Biochemist: The target is a DUF4440 domain-containing protein from Actinomycetes: MRGASIVTASTADIAAIRAVLQQSQDAWNRGDGTAYGACFTDDATDVTFVGTVYHGGAEIGRAHQALFDSFLKGTRLAMEIVEIRRYGADAAVVVTRGEVVKGTPKKLGKLATYTLVREADGRWRIAAVQKTKHKALMEAVSFRFQPATRPTTGPDAAR

The starting design is an 84-residue minibinder: MSAAEIFRELLEAKEAGDTKRELELLQIAMSQGMKGPDLYNVRMIVAESLEDAEEAIQNAGLEDSPAGKEVDRRIELFKYLLAQ

Co-folded model of the target and the binder:
């Protein structure tokens, strides 16, 4: 078995991975914190871009319900999968671009790394997520100062 | 202006949310031949302020307002100066 290479899993597994992320997006878009949390494992870790760390699907769901009832009311999660990498039969890492806005976003200025696992019952769930903001101008300054920091592979290599 | 004076005025402008003045100070720094770590730091401070302004406009849904368009113009100027 190849290690961290992008050797693809079966089509069904990739579809199931995409479906879990779609389910989380759908739950967000209807403001359903319980359904959102159900996409996560019981011991999942959610590291938000402001640094709050939630533990477990139940806490993740309750915290997000509170946000959907307040600061996130009426918002939509836009999400695009950037890449999926498999690590054996039961784990995957997914990078996404996204945004939380009312209406249609002009750009997807956030990034997230998801770890998904296939549980014993065959279901895929989110075991971890960490989010960050794409600081494109500060990134450009870094590349100008040290060109060797430019990515040379993947979707950002041409920027 | 000395490097110290540029940094002091830059931090005052940042505290005031005055990205126009921050861009002016970047231009002054470049015209005086500022280089290396000092220019890197000036550029980073201005970049951060412009990204913060852009995010504030986006969060308020004001991208198409005069304020949002002004932030876009300042970002384009910054990109132009960075390419020099």
């Amino acid at each position: 078995m190849r290690g961290a290479s992008i050797v693809t899993a079966s089509t069904a597994d990739i579809a199931a991975i995409r479906a879990v992320l779609q389910q989380s997006q759908d739950a967000w878009n209807r403001g359903d914190g319980t359904a959102y949390g159900a996409c996560f494992t019981d011991d999942a870790t959610d590291v938000t871009f402001v640094g709050t760390v939630y533990h477990g699907g139940a806490e993740i769901g309750r915290a997000h319900q509170a946000l959907f009832d307040s600061f996130l009311k009426g918002t939509r999660l836009a999400m695009e999968i950037v890449e999926i990498r498999r690590y054996g039969a039961d784990a995957a890492v997914v990078v996404t671009r996204g945004e939380v806005v009312k209406g249609t976003p002009k750009k997807l200025g956030k990034l997230a790394t998801y770890t998904l696992v296939r549980e014993a019952d065959g279901r895929w769930r989110i075991a971890a997520v960490q989010k960050t903001k794409h600081k494109a101008l500060m990134e450009a300054v870094s590349f100008r100062f040290q060109p060797a920091t430019r990515p040379t592979t993947g979707p950002d290599a041409a920027r | 202006m000395s490097a110290a004076e540029i940094f002091r005025e830059l931090l005052e402008a940042k505290e005031a949310g005055d990205t126009k003045r921050e861009l002016e100070l970047l231009q002054i720094a470049m015209s005086q031949g500022m280089k290396g770590p000092d220019l890197y730091n000036v550029r980073m401070i201005v970049a951060e302020s412009l990204e913060d302004a852009e995010e504030a406009i986006q969060n308020a849904g004001l991208e198409d307002s005069p304020a949002g368009k002004e932030v876009d113009r300042r970002i384009e100027l910054f990109k132009y100066l960075l390419a020099q």

How does it sit?

Structural biologist: Every structure and outcome here is computed, not measured. The binder's third and fourth helices lie against a helical stretch of the target bearing Leu137, Met138, Val141 and Phe145. Binder Glu51 hydrogen-bonds to the backbone of target Ala136, Leu137 and Met138, while binder Glu54 and Glu55 pair with target Lys107 and Lys133. This is our working design.

Biochemist: Would changing the binder's glutamate 63 to proline and aspartate 64 to asparagine disrupt binding?

Structural biologist: Yes, predicted binding suffers badly. In this loop, Glu63 touches target Lys106 and Asp64 has no lasting partner. The variant cannot be placed reliably. Proline may distort the loop, but neither replacement is isolated.

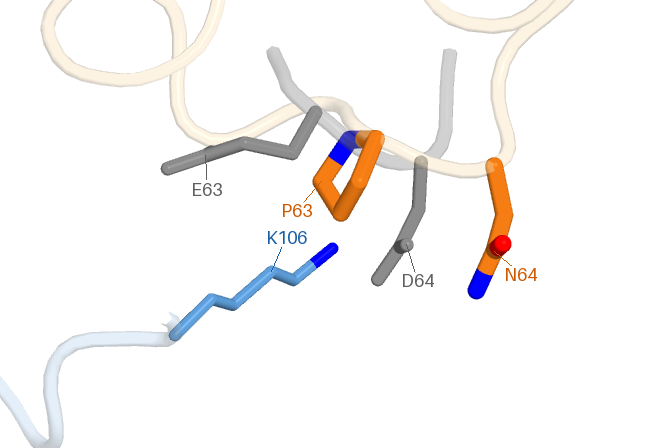
Glutamate 63 to proline and aspartate 64 to asparagine, overlaid on the earlier pose near target Lys106, with old side chains gray, new ones orange and target residues blue. Dashes in these pictures mark polar contacts in a single prediction; the text counts only contacts that most of the models share.

Biochemist: Is glutamate 48 to phenylalanine, with aspartate 64 to glutamine, predicted to strengthen or weaken binding?

Structural biologist: Predicted to weaken it. On helix 3, Phe48 rests on target Met138 as glutamate does, and position 64 stays unengaged. Binder Glu51 loses its hydrogen bond to Met138, though that alone may not explain the decline.

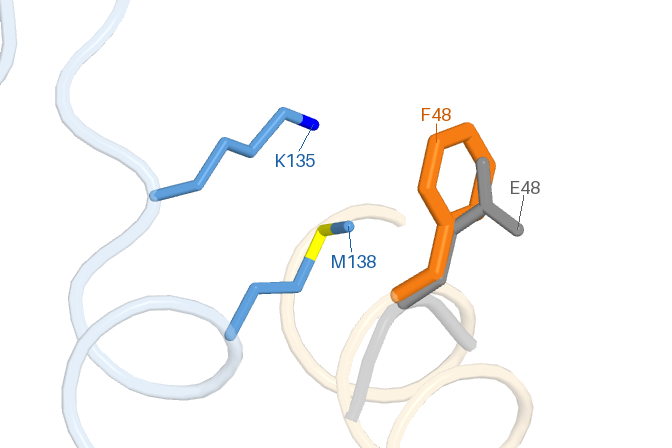
Glutamate 48 to phenylalanine, beside target Lys135 and Met138.

Biochemist: Is tyrosine 40 to phenylalanine, with glutamate 51 to glutamine, likely to hurt?

Structural biologist: Yes, it is expected to hurt. Phe40 keeps target Val141 but loses Phe145, and Gln51 loses the bond to target Ala136. A neutral amide may suit the backbone NH groups at a helix's start less well than a carboxylate, though either replacement could be responsible.

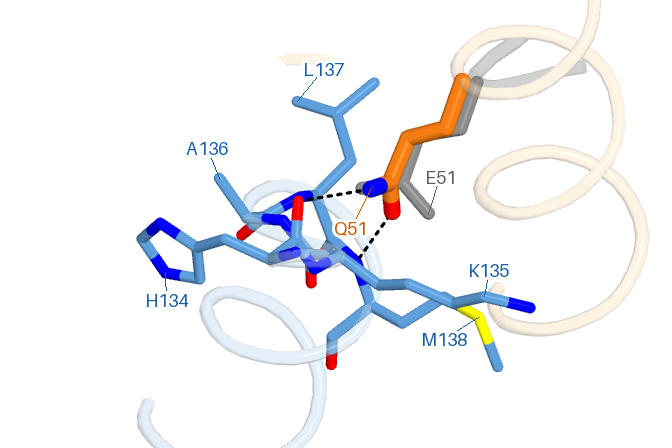
Glutamate 51 to glutamine, beside target His134 through Met138.

Biochemist: Would glutamate 48 to aspartate and glutamine 58 to lysine disrupt binding?

Structural biologist: No, modelled binding looks undisturbed. Asp48 adds a salt bridge to target Lys135, and Lys58 pairs with target Glu99, which glutamine only grazes. Lys58 also nears the positive target Lys110, perhaps offsetting the gain.

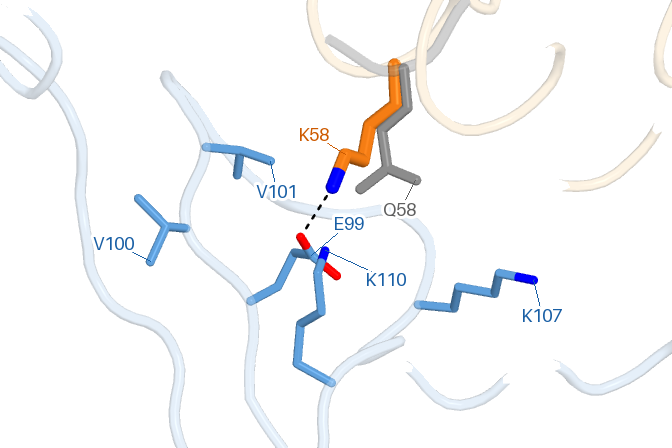
Glutamine 58 to lysine, near target Glu99, Val101 and Lys110.

Biochemist: Does glutamate 48 to aspartate alone strengthen or weaken it?

Structural biologist: Neither; predicted binding stays about the same. The shorter acid keeps target Met138 and again pairs with Lys135, so that salt bridge apparently adds little.

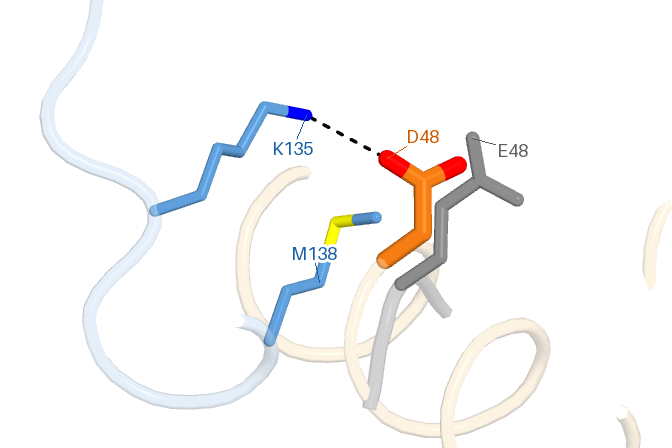
Glutamate 48 to aspartate, beside target Lys135 and Met138.

Biochemist: Could glutamate 51 to aspartate and valine 71 to leucine hurt the interaction?

Structural biologist: No, it is predicted to stay about level. Asp51 preserves the backbone hydrogen bonds, and binder Gln58 gains one to target Lys107. Position 71, on helix 4, makes no stable target contact either way.

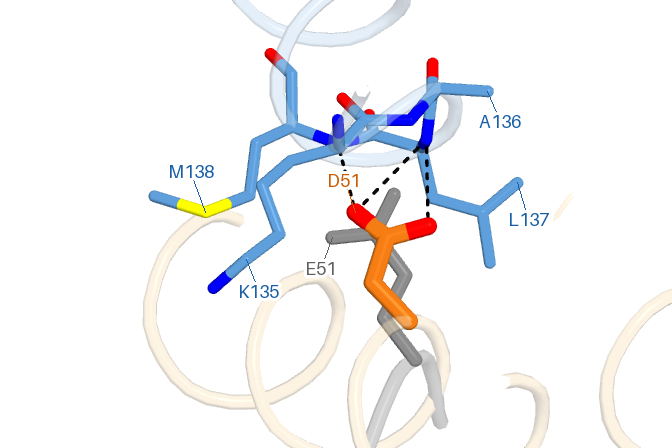
Glutamate 51 to aspartate, beside target Lys135 through Met138.

Biochemist: Would alanine 47 to leucine and glutamate 54 to leucine disrupt binding?

Structural biologist: Yes, severely in the prediction, which finds no dependable pose. Ala47 nestles against target Leu137 and Met138, where leucine may not fit, and Leu54 cannot form glutamate's salt bridge with target Lys107. Either could matter.

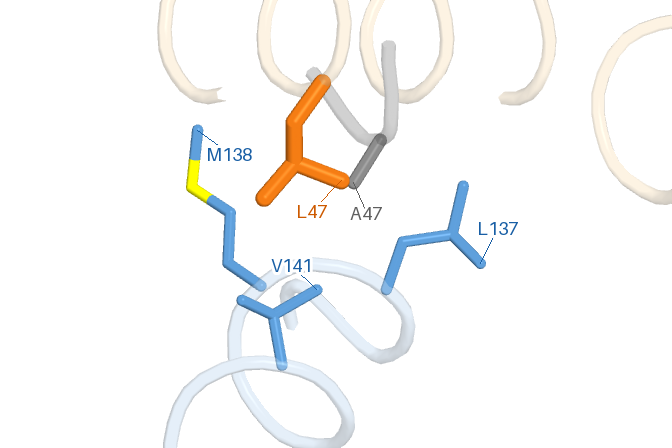
Alanine 47 to leucine, near target Leu137, Met138 and Val141.

Biochemist: Do alanine 47 to arginine and glutamate 48 to lysine strengthen or weaken binding?

Structural biologist: They are predicted to weaken it greatly. Both original residues touch target Met138, and the variant's placement is uncertain. Crowding at 47 and added positive charge near target Lys135 are plausible causes.

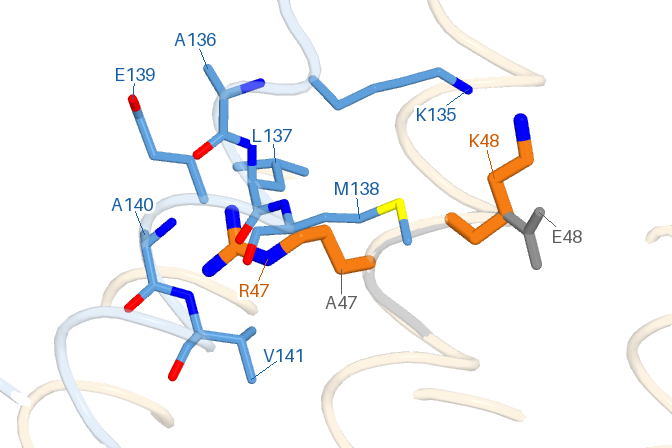
Alanine 47 to arginine and glutamate 48 to lysine, overlaid on the earlier pose beside target Lys135 through Val141.

Biochemist: Are glutamate 51 to tyrosine and glutamate 54 to isoleucine likely to hurt?

Structural biologist: Yes, the predicted loss is large, and no convincing complex emerges. The acids that engage the target's backbone and its Lys107 vanish together, so their contributions cannot be separated.

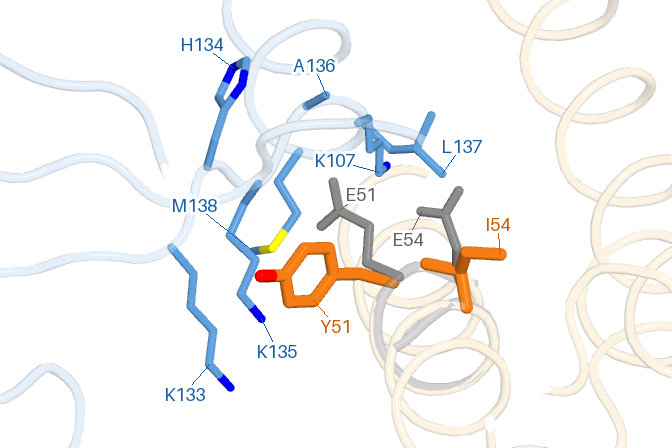
Glutamate 51 to tyrosine and glutamate 54 to isoleucine, overlaid on the earlier pose near target Lys107 and Lys133 through Met138.

Biochemist: Would glutamine 58 to lysine and alanine 83 to tryptophan disrupt binding?

Structural biologist: No, computed binding hardly moves. Lys58 again meets both attraction from target Glu99 and like charge from Lys110. On helix 4, Trp83 leans on target Arg144, which alanine only brushes, without evident benefit.

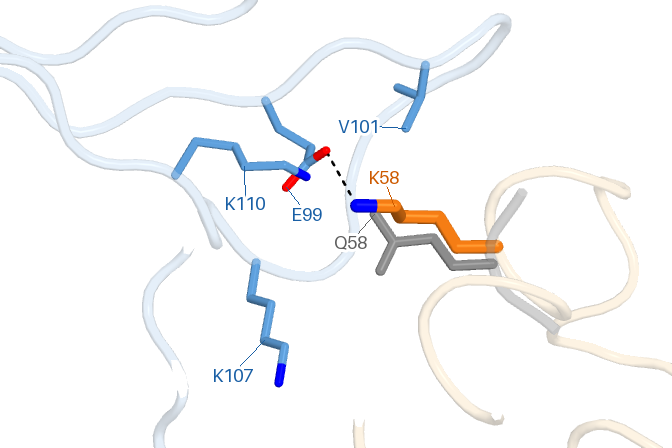
Glutamine 58 to lysine, near target Glu99, Val101, Lys107 and Lys110.

Biochemist: Do glutamate 48 to serine and glutamate 55 to methionine strengthen or weaken it?

Structural biologist: Neither, by prediction. Ser48 largely lets go of target Met138, while Met55 trades the salt bridge with target Lys133 for packing against target Phe49. Neither glutamate appears essential.

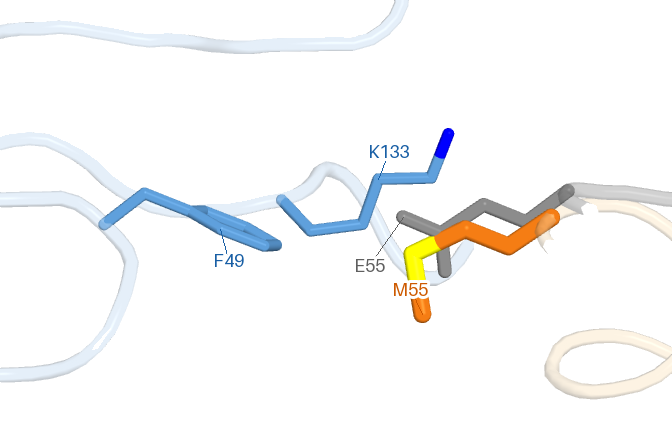
Glutamate 55 to methionine, near target Phe49 and Lys133.

Biochemist: Is lysine 79 to tryptophan likely to hurt?

Structural biologist: No, expected binding is much the same. This helix 4 position keeps target Leu137 and adds Ala140, with no clear return. The working design is still the starting sequence.

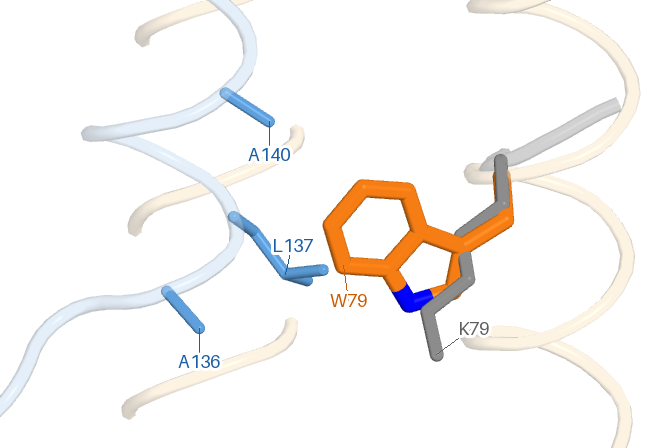
Lysine 79 to tryptophan, beside target Ala136, Leu137 and Ala140.

Biochemist: Would glutamate 51 to threonine and glutamate 63 to alanine disrupt binding?

Structural biologist: Yes, modelled binding falls sharply, leaving no trustworthy pose. Short, uncharged threonine may fail to hold the target backbone, but Glu63, which touches target Lys106, is also gone.

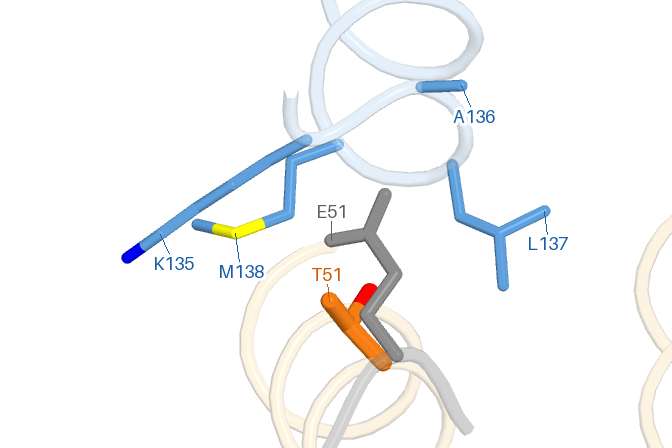
Glutamate 51 to threonine, beside target Lys135 through Met138.

Biochemist: Do glutamate 51 to aspartate and glutamate 55 to aspartate strengthen or weaken binding?

Structural biologist: They are predicted to strengthen it, and both enter the working design. Asp51 keeps the backbone bonds. Asp55 pairs with target Lys110 instead of Lys133, despite nearing the acidic Glu99, and binder Gln58 gains hydrogen bonds to the backbone of target Lys106 and Lys107. Shorter acids may let helix 3 settle closer. The earlier round with Asp51 shows no gain, which points to Asp55 or the combination.

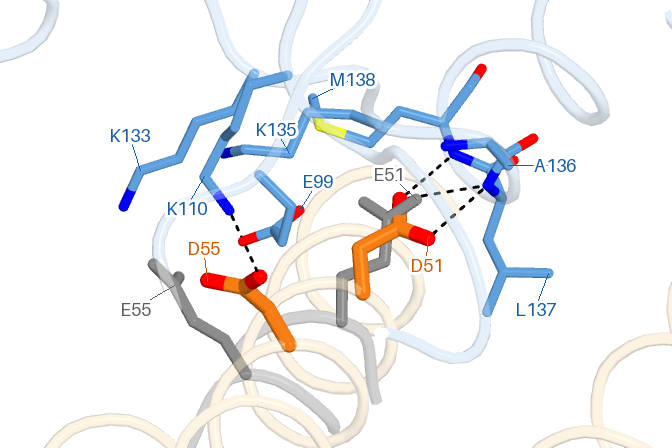
Glutamate 51 to aspartate and glutamate 55 to aspartate, near target Glu99, Lys110, Lys133 and Lys135 through Met138.

Biochemist: Is arginine 43 to phenylalanine likely to hurt?

Structural biologist: No, it is predicted to help, and it joins the working design. Both side chains reach from helix 3 to target Val141 and Phe145, but an uncharged ring probably suits that hydrophobic patch better. Binder Leu39 now meets target Phe145 as binder Leu82 leaves it, and binder Met44 reaches target Ser142.

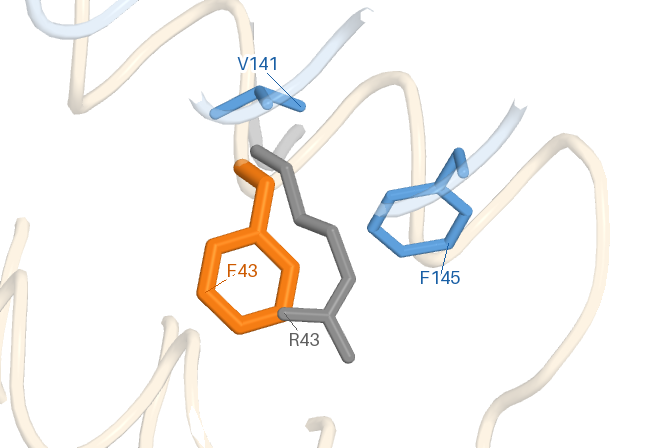
Arginine 43 to phenylalanine, beside target Val141 and Phe145.

Biochemist: Would phenylalanine 43 to isoleucine disrupt binding?

Structural biologist: Yes, predicted binding weakens. Ile43 still touches target Val141 and Phe145, but binder Leu39 and Met44 lose their new contacts. Hydrophobicity alone seems insufficient; branching next to the backbone may fit poorly.

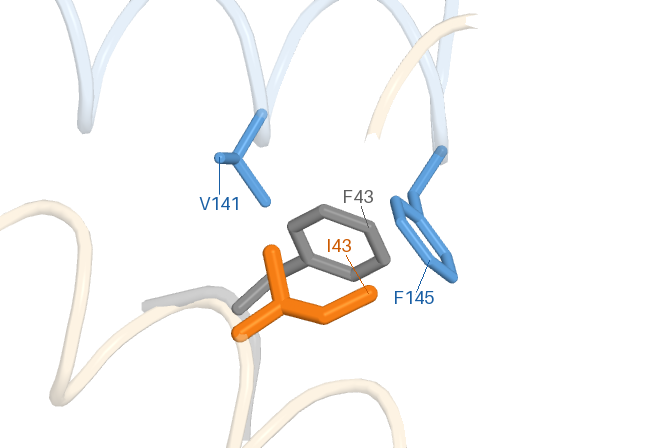
Phenylalanine 43 to isoleucine, beside target Val141 and Phe145.

Biochemist: Does phenylalanine 43 to leucine strengthen or weaken binding?

Structural biologist: Neither; predicted binding is similar, so Phe43 stays. Leucine touches the same target residues. Binder Met44 loses target Ser142, but binder Leu39 keeps target Phe145, which may be what separates leucine from isoleucine.

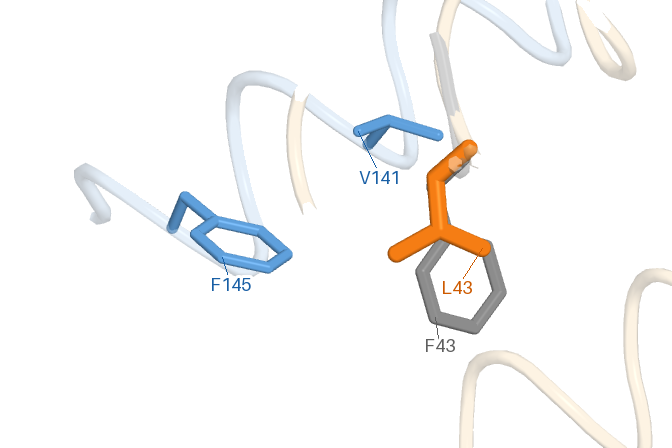
Phenylalanine 43 to leucine, beside target Val141 and Phe145.

Biochemist: Which design is best overall?

Structural biologist: The one carrying Phe43, Asp51 and Asp55, which is predicted to be far better than the start and has a confidently modelled interface: MSAAEIFRELLEAKEAGDTKRELELLQIAMSQGMKGPDLYNVFMIVAESLDDAEDAIQNAGLEDSPAGKEVDRRIELFKYLLAQ

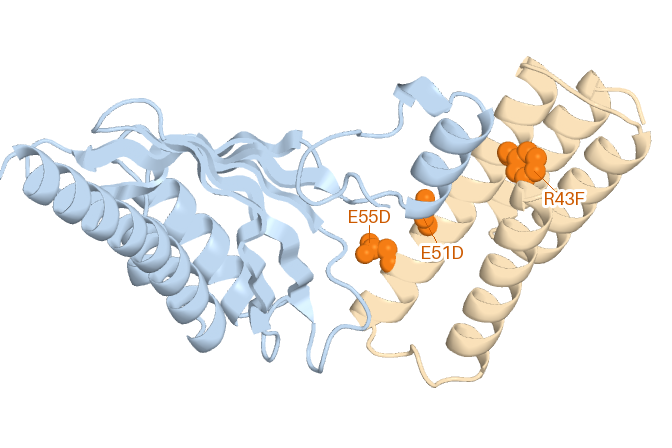
The final complex, with the target pale blue, the binder pale orange and side chains that differ from the start as orange spheres.

Biochemist: What does this target want from a binder?

Structural biologist: The predictions favor an acid at binder position 51, facing the backbone of target Ala136 through Met138, and do best with aspartate at both 51 and 55. At 43 they favor phenylalanine or leucine over arginine or isoleucine, against target Val141 and Phe145. Binder Leu39, Tyr40, Met44, Leu50, Ile75, Phe78 and Leu82 fill out the modelled hydrophobic face, though none is varied alone.

They also favor keeping the binder's small Ala47, acidic Glu54 and Glu63 loop, and avoiding bulk at 47 or a neutral residue at 51, although that evidence comes from paired replacements. Extra salt bridges from 48 or 58 and tryptophans at 79 or 83 bring no clear predicted gain.